Target, crossover junction endodeoxyribonuclease RuvC from Alphaproteobacteria (possibly one domain of it): MRVMGIDPGLRNCGWGVIEVDGPRQRHVANGTVRPEGKAMGDRLLSLHQLLSAVFAAMAPDACAVEQTFVNRDGAGTLKLGQARGVVMLVPAQAGLTVGEYAPNAVKKAVVGVGHAHKNQILHMVKMQLPGCDPHSPDAADALAIALCHAAHVQTSGRLAAAVARA
Starting binder, a 70-residue minibinder: DDDDDDEDIEEFEAFVKKSKDIKRAIEFLLKFSEESGMKITFEDEPNGRYRARMTTPDGRPVLEIYMTAD

Co-folded model of the target and the binder:
Amino acid sequence: MRVMGIDPGLRNCGWGVIEVDGPRQRHVANGTVRPEGKAMGDRLLSLHQLLSAVFAAMAPDACAVEQTFVNRDGAGTLKLGQARGVVMLVPAQAGLTVGEYAPNAVKKAVVGVGHAHKNQILHMVKMQLPGCDPHSPDAADALAIALCHAAHVQTSGRLAAAVARA
Amino acid sequence: DDDDDDEDIEEFEAFVKKSKDIKRAIEFLLKFSEESGMKITFEDEPNGRYRARMTTPDGRPVLEIYMTAD
């Protein structure tokens, strides 16, 4: 099963793809999309086109995105929400359900604690995915999102298999 | 016949033929680059990774992809 994690952004959108085969998880690819355009509509279109190209090239079976933290900076939150809408649209166009995870849930899944520092996240991603060597912090965060989703899917799959045996 | 450039292309194409997933990725990226007017390059990295980099015609990076060959 191929899982794609996406870390939304208007300037840099990180993404990461892992392959899950039973208890094994291995790195497939990671990278960054850098949307073009000054006007918001042009930038969102660029994000959609570039991310769609990555999505088509990687052909994931499952996708996950980090939940947006709403804060008192309304303008910044709105812009991230616009980017996130495009990010979620791409896998939905392919018929995929998108997993959504809070930032502390992603950190807990990868590091074991929800208040992990960014350096701890990168370190644990490299440990869990030997040879991934993420190109950017955004790509490392996206791989962490993919790992989080893979862990969630494996737990749900074990529960479903246990029910089926009954 | 094998010139240095032809040998590098043939080696890369032989690797791509062995991996359906990497072949699919390259085909989509090549088509997208052509249709969008972007430039794309592919590089074989020493650590068993493959790099694709897409830029605007004036050299601004818009997409970077690092793939592992397993």
């Amino acid at each position: 099963m191929r899982v794609m994690g996406i870390d939304p952004g208007l300037r840099n959108c990180g993404w990461g793809v892992i392959e899950v085969d039973g208890p094994r998880q291995r790195h497939v690819a990671n990278g960054t999309v850098r949307p073009e355009g000054k006007a918001m509509g042009d930038r969102l279109l660029s994000l959609h086109q570039l991310l769609s190209a990555v999505f088509a090239a990687m052909a994931p079976d499952a996708c996950a995105v980090e939940q947006t933290f709403v804060n008192r900076d309304g303008a910044g939150t709105l812009k991230l929400g616009q980017a996130r809408g495009v990010v979620m649209l791409v896998p939905a166009q392919a018929g995929l359900t998108v997993g959504e995870y809070a930032p502390n849930a992603v950190k807990k899944a990868v590091v074991g604690v929800g208040h992990a520092h960014k350096n701890q996240i990168l370190h644990m991603v490299k440990m869990q995915l030997p040879g991934c060597d993420p190109h950017s912090p955004d790509a490392a965060d996206a791989l962490a999102i993919a790992l989080c989703h893979a862990a969630h899917v494996q737990t749900s799959g074990r529960l479903a298999a246990a029910v089926a045996r009954a | 016949d094998d010139d240095d450039d032809d040998e590098d292309i043939e080696e890369f194409e032989a690797f791509v033929k062995k991996s359906k997933d990497i072949k699919r990725a390259i085909e989509f990226l090549l088509k997208f680059s052509e249709e969008s007017g972007m430039k794309i390059t592919f590089e074989d990295e020493p650590n068993g990774r493959y790099r694709a980099r897409m830029t605007t015609p004036d050299g601004r990076p818009v997409l970077e992809i690092y793939m592992t060959a397993d």

RuvC cuts the four-way DNA junctions formed during recombination. The site used here combines a strand (Arg26 to Arg34), a helix (Gln49 to Met58), the nearby Arg2 and Trp15, and a loop around Asp133 and His135. The binder meets it with two elements. Its second helix lays Ala25, Phe28, Leu29 and Phe32 against the target's helix, while its third strand, Val62 to Thr68, pairs with the target's strand through backbone hydrogen bonds. Everything below, structures and binding effects alike, is a computed estimate that awaits experimental confirmation. The template is always the best design so far, and each mutant is judged against it.

### p.Thr56Ser

Problem: Thr56, on the binder's second strand, packs against the target's Glu36. Serine keeps the hydroxyl and drops a methyl. Does p.Thr56Ser favour binding or disfavour it?

Solution: Neither, it seems; the predicted binding is about the same, and the template stays. Ser56 now hydrogen-bonds to Glu36. Probably one modest contact replaces another, since both side chains are small and polar.

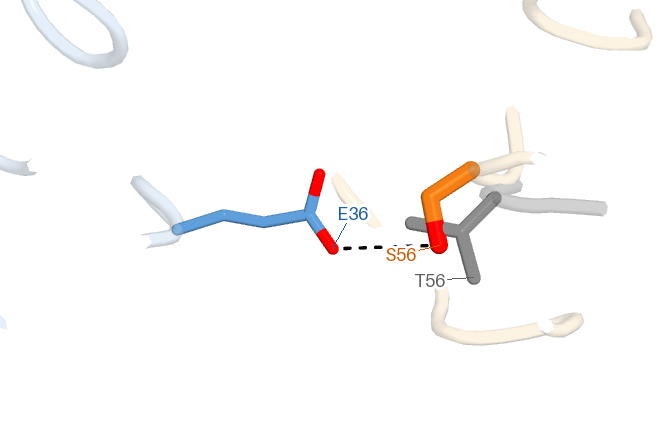
Close-up of p.Thr56Ser beside the target's Glu36, with the old side chain in gray, the new one in orange and the target in blue. These views use one predicted model apiece and draw its polar contacts as dashes; a bond that most other predictions lack is treated as absent in the text.

### p.Ala25Leu

Problem: Ala25, on the binder's second helix, packs on the target's Ala57. Leucine is larger and greasier. Does the p.Ala25Leu mutant bind the target more tightly than the template does?

Solution: No, less tightly, by prediction, and the template stays. Leu25 makes only marginal contact with Ala57 and Met58, and the neighbouring Leu29 loses its packing on Ala57. The likely reason is size: the longer side chain seems poorly accommodated here.

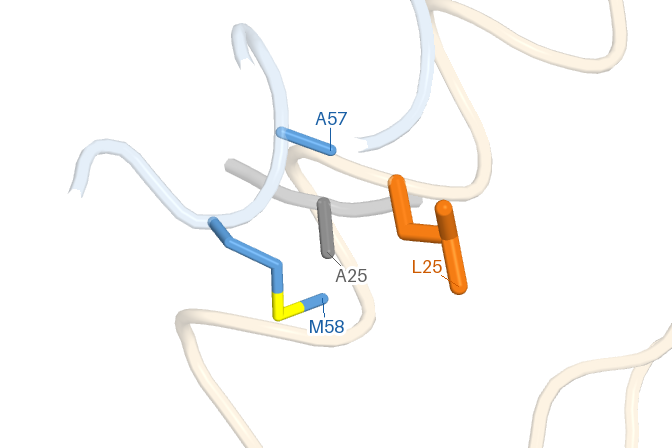
Close-up of p.Ala25Leu near the target's Ala57 and Met58.

### p.Ala25Thr

Problem: The same Ala25, packed on the target's Ala57, now becomes threonine, which is smaller than leucine and carries a hydroxyl. Is it correct to say that the p.Ala25Thr mutant outperforms the template?

Solution: Incorrect; its predicted performance is on par, so the template stays. Thr25 hydrogen-bonds to the backbone of Ala57 and packs on Met58. Leu29 again loses its contact with Ala57, so that loss alone cannot explain the leucine result. Threonine's moderate size and new hydrogen bond may compensate.

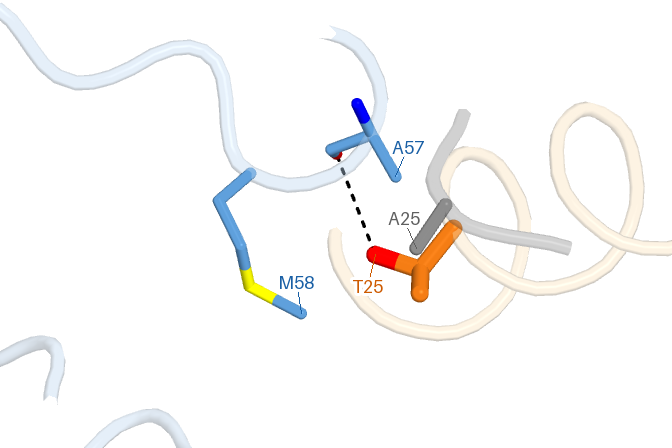
Close-up of p.Ala25Thr near the target's Ala57 and Met58.

### p.Phe32Thr

Problem: Phe32, further along the same binder helix, packs on the target's Gln49, Leu50 and Ala53. If p.Phe32Thr is made, does binding to the target suffer?

Solution: Yes, binding is predicted to suffer, and the template stays. Thr32 only grazes Ala53. A small, partly polar side chain probably cannot replace the broad nonpolar surface of a phenyl ring.

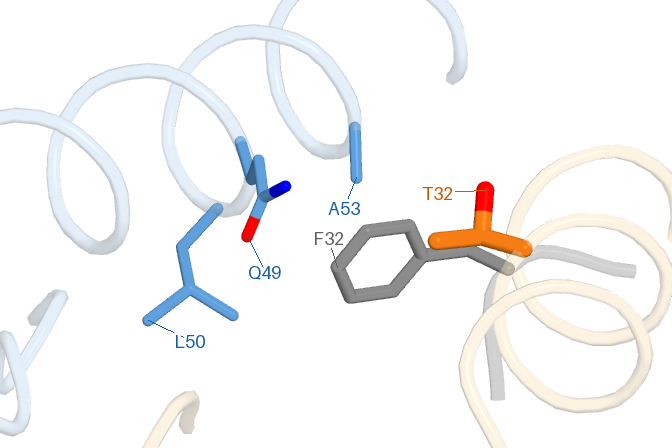
Close-up of p.Phe32Thr near the target's Gln49, Leu50 and Ala53.

### p.Glu64Thr with p.Tyr66Asn

Problem: Two mutations fall on the binder's third strand. The side chain of Glu64 forms a salt bridge with the target's Arg34 and a hydrogen bond to His135; Tyr66 packs on and hydrogen-bonds to His135. How is the thermodynamic favourability of binding affected by the pair?

Solution: It is essentially unaffected in the prediction, and the template stays. The strand pairing survives. Thr64 still reaches His135 and also hydrogen-bonds to the backbone of Thr32, while Asn66 hydrogen-bonds to the backbone of Asp133. These new polar contacts may offset the lost salt bridge, though the pair cannot show what either mutation does alone.

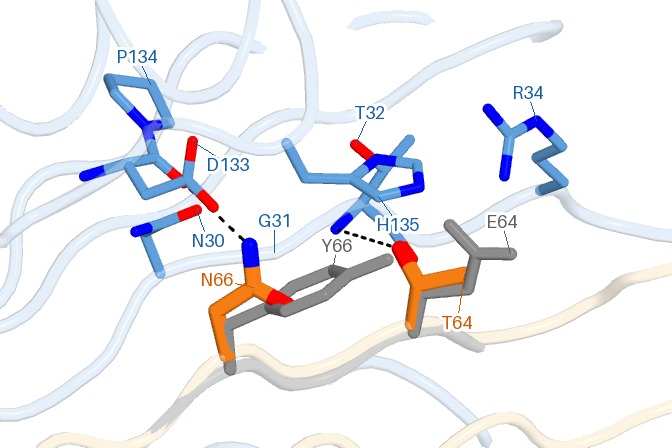
Close-up of p.Glu64Thr and p.Tyr66Asn near the target's Thr32, Arg34, Asp133 and His135.

### p.Tyr66Asn

Problem: Now Tyr66 changes alone, with Glu64 left in place. The tyrosine's side chain touches the target's His135, and its backbone pairs with Asn30. Does p.Tyr66Asn favour binding or disfavour it?

Solution: Neither, it seems; predicted binding is level, and the template stays. Asn66 keeps the backbone pairing and adds a side-chain hydrogen bond to Asn30, while the binder's Arg51 picks up one to His135. Polar replacements appear to make up for the missing ring.

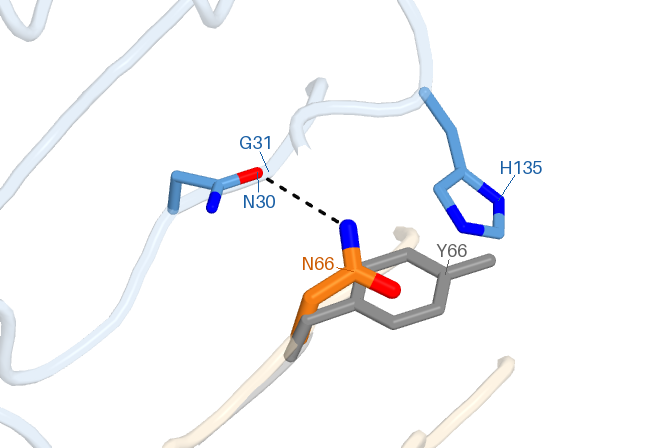
Close-up of p.Tyr66Asn near the target's Asn30 and His135.

### p.Asp21Asn with p.Phe32Tyr

Problem: Both mutations sit on the binder's second helix. Asp21 forms a salt bridge with the target's Arg2, and Phe32 packs on Gln49, Leu50 and Ala53. Does the double mutant bind more tightly than the template?

Solution: No, just as tightly, according to the model, so the template stays. Asn21, now uncharged, makes only faint contact with Arg2 and Val28. Tyr32 still packs on Leu50 and Ala53, plausibly because it remains aromatic. The individual effects stay unresolved.

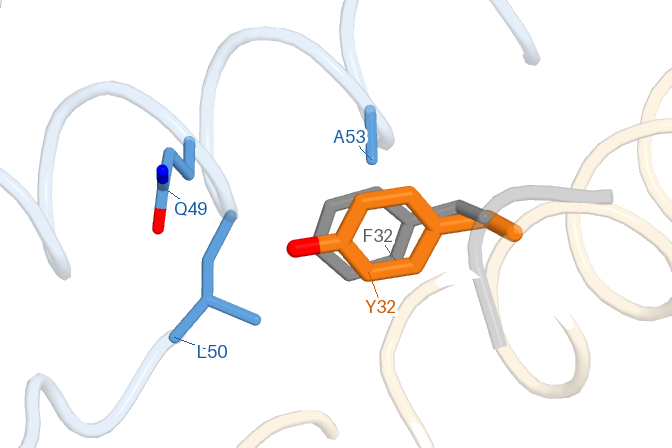
Close-up of p.Phe32Tyr near the target's Gln49, Leu50 and Ala53.

### p.Glu64Arg

Problem: Glu64 returns, with its salt bridge to the target's Arg34 and its hydrogen bond to His135. Arginine reverses the charge. Is it correct to say that the p.Glu64Arg mutant outperforms the template?

Solution: Correct; it is predicted to bind better, and Arg64 joins the template. Yet of the old contacts at this position, only the backbone pairing with Thr32 remains. The binder's Phe28 gains packing on Ala53, while Phe32 loses Gln49. These contacts do not clearly explain the gain.

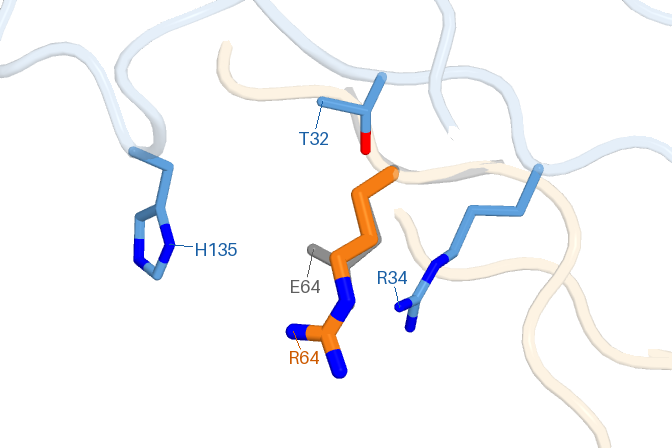
Close-up of p.Glu64Arg near the target's Thr32, Arg34 and His135.

### p.Ala25Asp with p.Phe28Tyr

Problem: On the binder's second helix, Ala25 packs on the target's Ala57, and Phe28 packs on Ala53, Ala56 and Ala57. If both mutations are made, does binding suffer?

Solution: Yes, severely, in the prediction; the template stays. Asp25 makes only marginal contact with Ala57 and Met58, while Tyr28 keeps Ala56 and Ala57. The binder's Asp21 and Arg24 also lose their polar contacts. A charge placed against nonpolar residues is a likely contributor, but the two mutations are not separated.

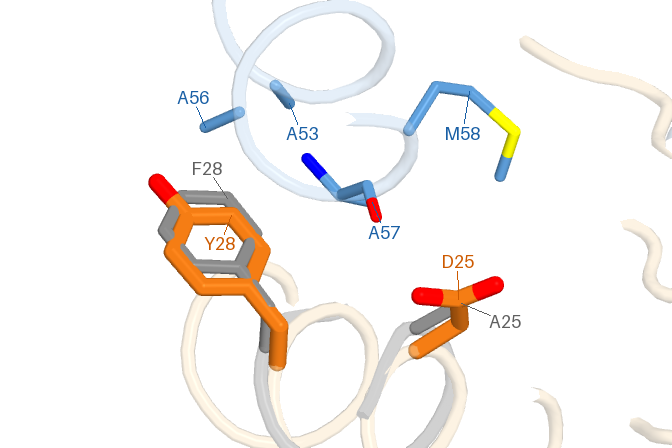
Close-up of p.Ala25Asp and p.Phe28Tyr near the target's Ala53, Ala56, Ala57 and Met58.

### p.Leu63Phe with p.Ile65Lys

Problem: On the binder's third strand, Leu63 packs on the target's Val54 and Ile65 packs on Trp15. How is the favourability of binding affected when the first becomes phenylalanine and the second lysine?

Solution: It goes down, by a large predicted margin, and the template stays. The model settles on no dependable placement for this mutant, so its new contacts cannot be read. Lysine's charge suits a nonpolar neighbourhood poorly, which may matter, but phenylalanine's share is unknown.

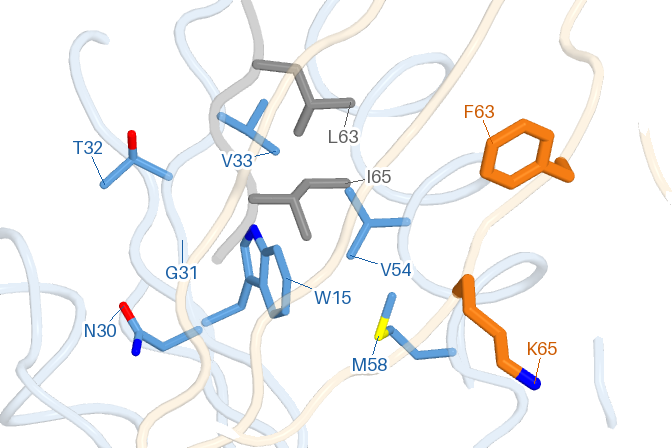
Close-up of p.Leu63Phe and p.Ile65Lys, laid onto the earlier design's pose, near the target's Trp15, Val54 and Met58.

### p.Arg24Glu

Problem: Arg24, on the binder's second helix, hydrogen-bonds through its side chain to the backbone of the target's Ala56 and Ala57. Does p.Arg24Glu favour binding or disfavour it?

Solution: It disfavours binding, the model predicts, and the template stays. Glu24 finds no lasting partner on the target. The loss of arginine's hydrogen bonds is the plainest explanation.

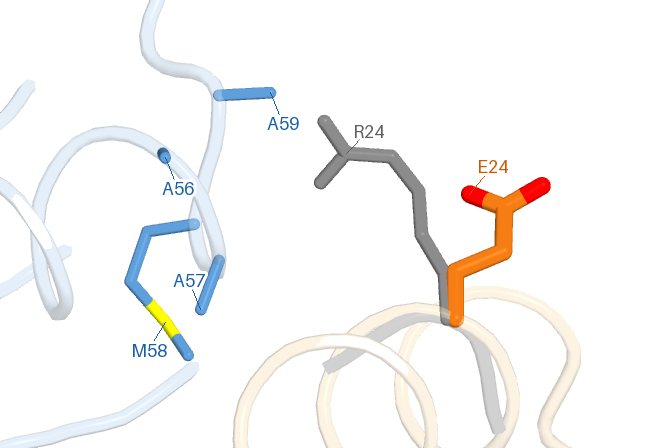
Close-up of p.Arg24Glu near the target's Ala56, Ala57 and Met58.

### p.Phe32Ser

Problem: Phe32 is tested again, now packing on the target's Leu50 and Ala53. Does the p.Phe32Ser mutant bind more tightly than the template?

Solution: No, less tightly, by prediction; the template stays. Ser32 holds no stable contact, and the binder's Arg24 loses its hydrogen bonds too. Tyr66 gains packing on Cys132 and Asp133, evidently without making up the difference. As with threonine, the side chain is probably too small and polar.

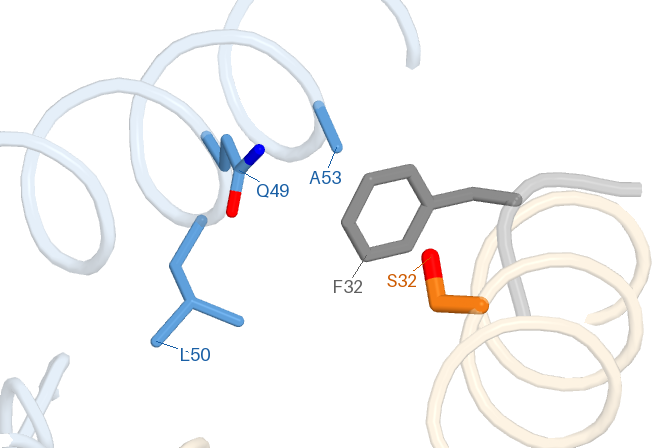
Close-up of p.Phe32Ser near the target's Gln49, Leu50 and Ala53.

### p.Arg49Leu with p.Ile65Met

Problem: Arg49, on the binder's second strand, forms a salt bridge with the target's Asp133. Ile65, on the third strand, packs on Trp15. Is it correct to say that the mutant carrying both changes outperforms the template?

Solution: Correct; the predicted improvement is large, and both mutations enter the template. Leu49 only skims the loop around Asp133, but Met65 packs on Trp15, Val54 and Met58. Methionine's long nonpolar side chain may suit that pocket, although the pair leaves the credit undivided.

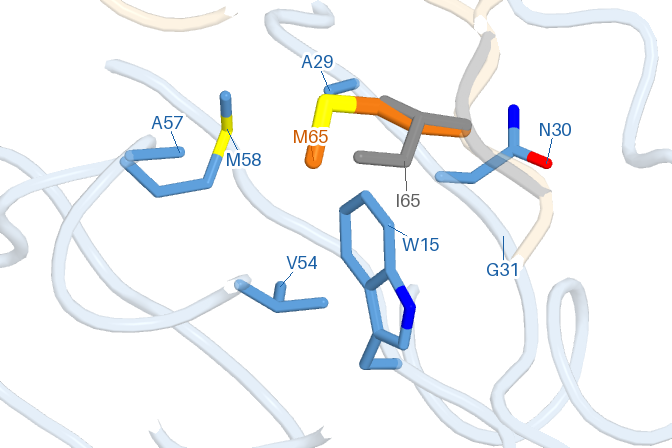
Close-up of p.Ile65Met near the target's Trp15, Val54 and Met58.

### p.Ile9Val with p.Pro61Glu

Problem: Ile9, on the binder's first helix, has no steady contact with the target, and Pro61, in a loop, makes only slight contact with Arg34. If both are mutated, does binding suffer?

Solution: No, it is predicted to hold steady, and the template stays. Val9 remains clear of the target, and Glu61 comes no closer to Arg34 despite its opposite charge. Little contact is altered, so little change is unsurprising.

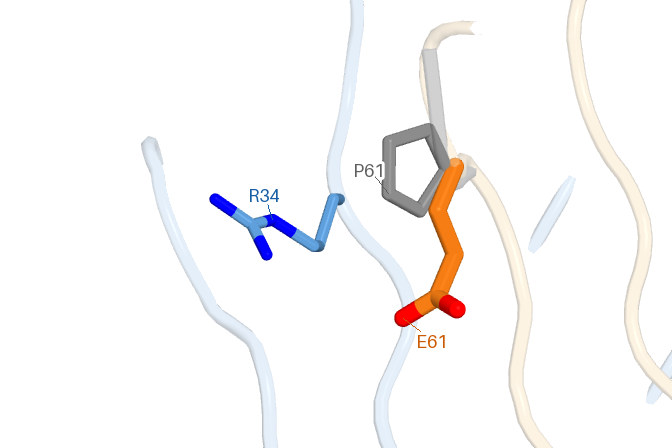
Close-up of p.Pro61Glu near the target's Arg34.

### p.Tyr66Gln

Problem: Tyr66 still packs on and hydrogen-bonds to the target's His135. How is the favourability of binding affected by p.Tyr66Gln?

Solution: It is predicted to be unaffected, near enough, and the template stays. Gln66 packs on His135 and hydrogen-bonds to Asn30 and to the backbone of Asp133. As with asparagine, new polar contacts probably stand in for those of tyrosine.

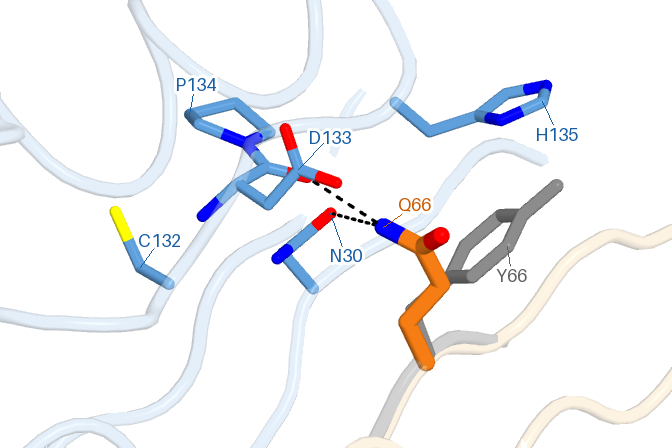
Close-up of p.Tyr66Gln near the target's Asn30, Asp133 and His135.

### p.Leu29Gly with p.Val62Ile

Problem: Leu29, on the binder's second helix, packs on the target's Ala53 and Ala57. Val62, on the third strand, packs on Glu36 and Leu50 and pairs with Arg34 through its backbone. Does this double mutation favour binding or disfavour it?

Solution: It disfavours binding strongly, in the model's estimate, and the template stays. Ile62 keeps all of valine's contacts, whereas Gly29 has no side chain to pack. The lost nonpolar contact is therefore the likelier cause, though neither mutation is tested alone.

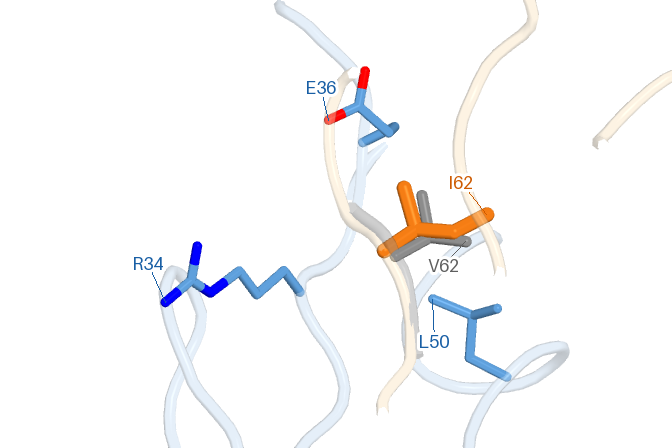
Close-up of p.Val62Ile near the target's Arg34, Glu36 and Leu50.

### What this target wants from a binder

The best design overall is the template carrying p.Glu64Arg, p.Arg49Leu and p.Ile65Met, predicted to bind far better than the start.

Final binder: DDDDDDEDIEEFEAFVKKSKDIKRAIEFLLKFSEESGMKITFEDEPNGLYRARMTTPDGRPVLRMYMTAD

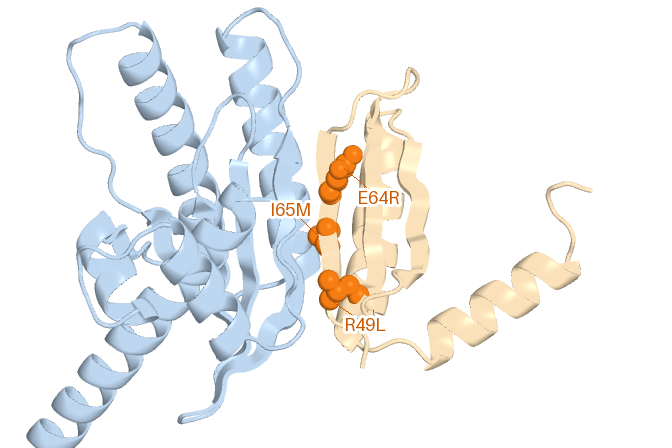
The whole final complex, with the target in pale blue, the binder in pale orange and the side chains that differ from the start as orange spheres.

The predictions favor a nonpolar binder helix against the target's Leu50, Ala53, Ala56 and Ala57. Position 32 wants an aromatic ring: threonine and serine both weaken predicted binding, while tyrosine, tested alongside another change, holds level. Position 25 wants something compact: alanine and threonine serve equally, leucine does worse, and aspartate appears only in a failing pair. Leucine at 29 looks valuable, though its loss is tested only in company. Arginine at 24 earns its place by hydrogen-bonding to the target's helix backbone; glutamate does not replace it.

On the pairing strand, position 65 appears to want a nonpolar side chain facing Trp15, Val54 and Met58, with methionine part of the best pair and lysine part of a poor one. Arginine is the best residue tried at 64, for reasons the contacts leave open. Position 66 is tolerant, accepting tyrosine, asparagine or glutamine beside Asn30 and His135. The salt bridge from position 49 to Asp133 seems dispensable, at least when methionine arrives at 65. What to avoid, then, is shrinking the aromatic at 32, crowding position 25, or reversing the charge at 24; charge facing the nonpolar patches is also suspect.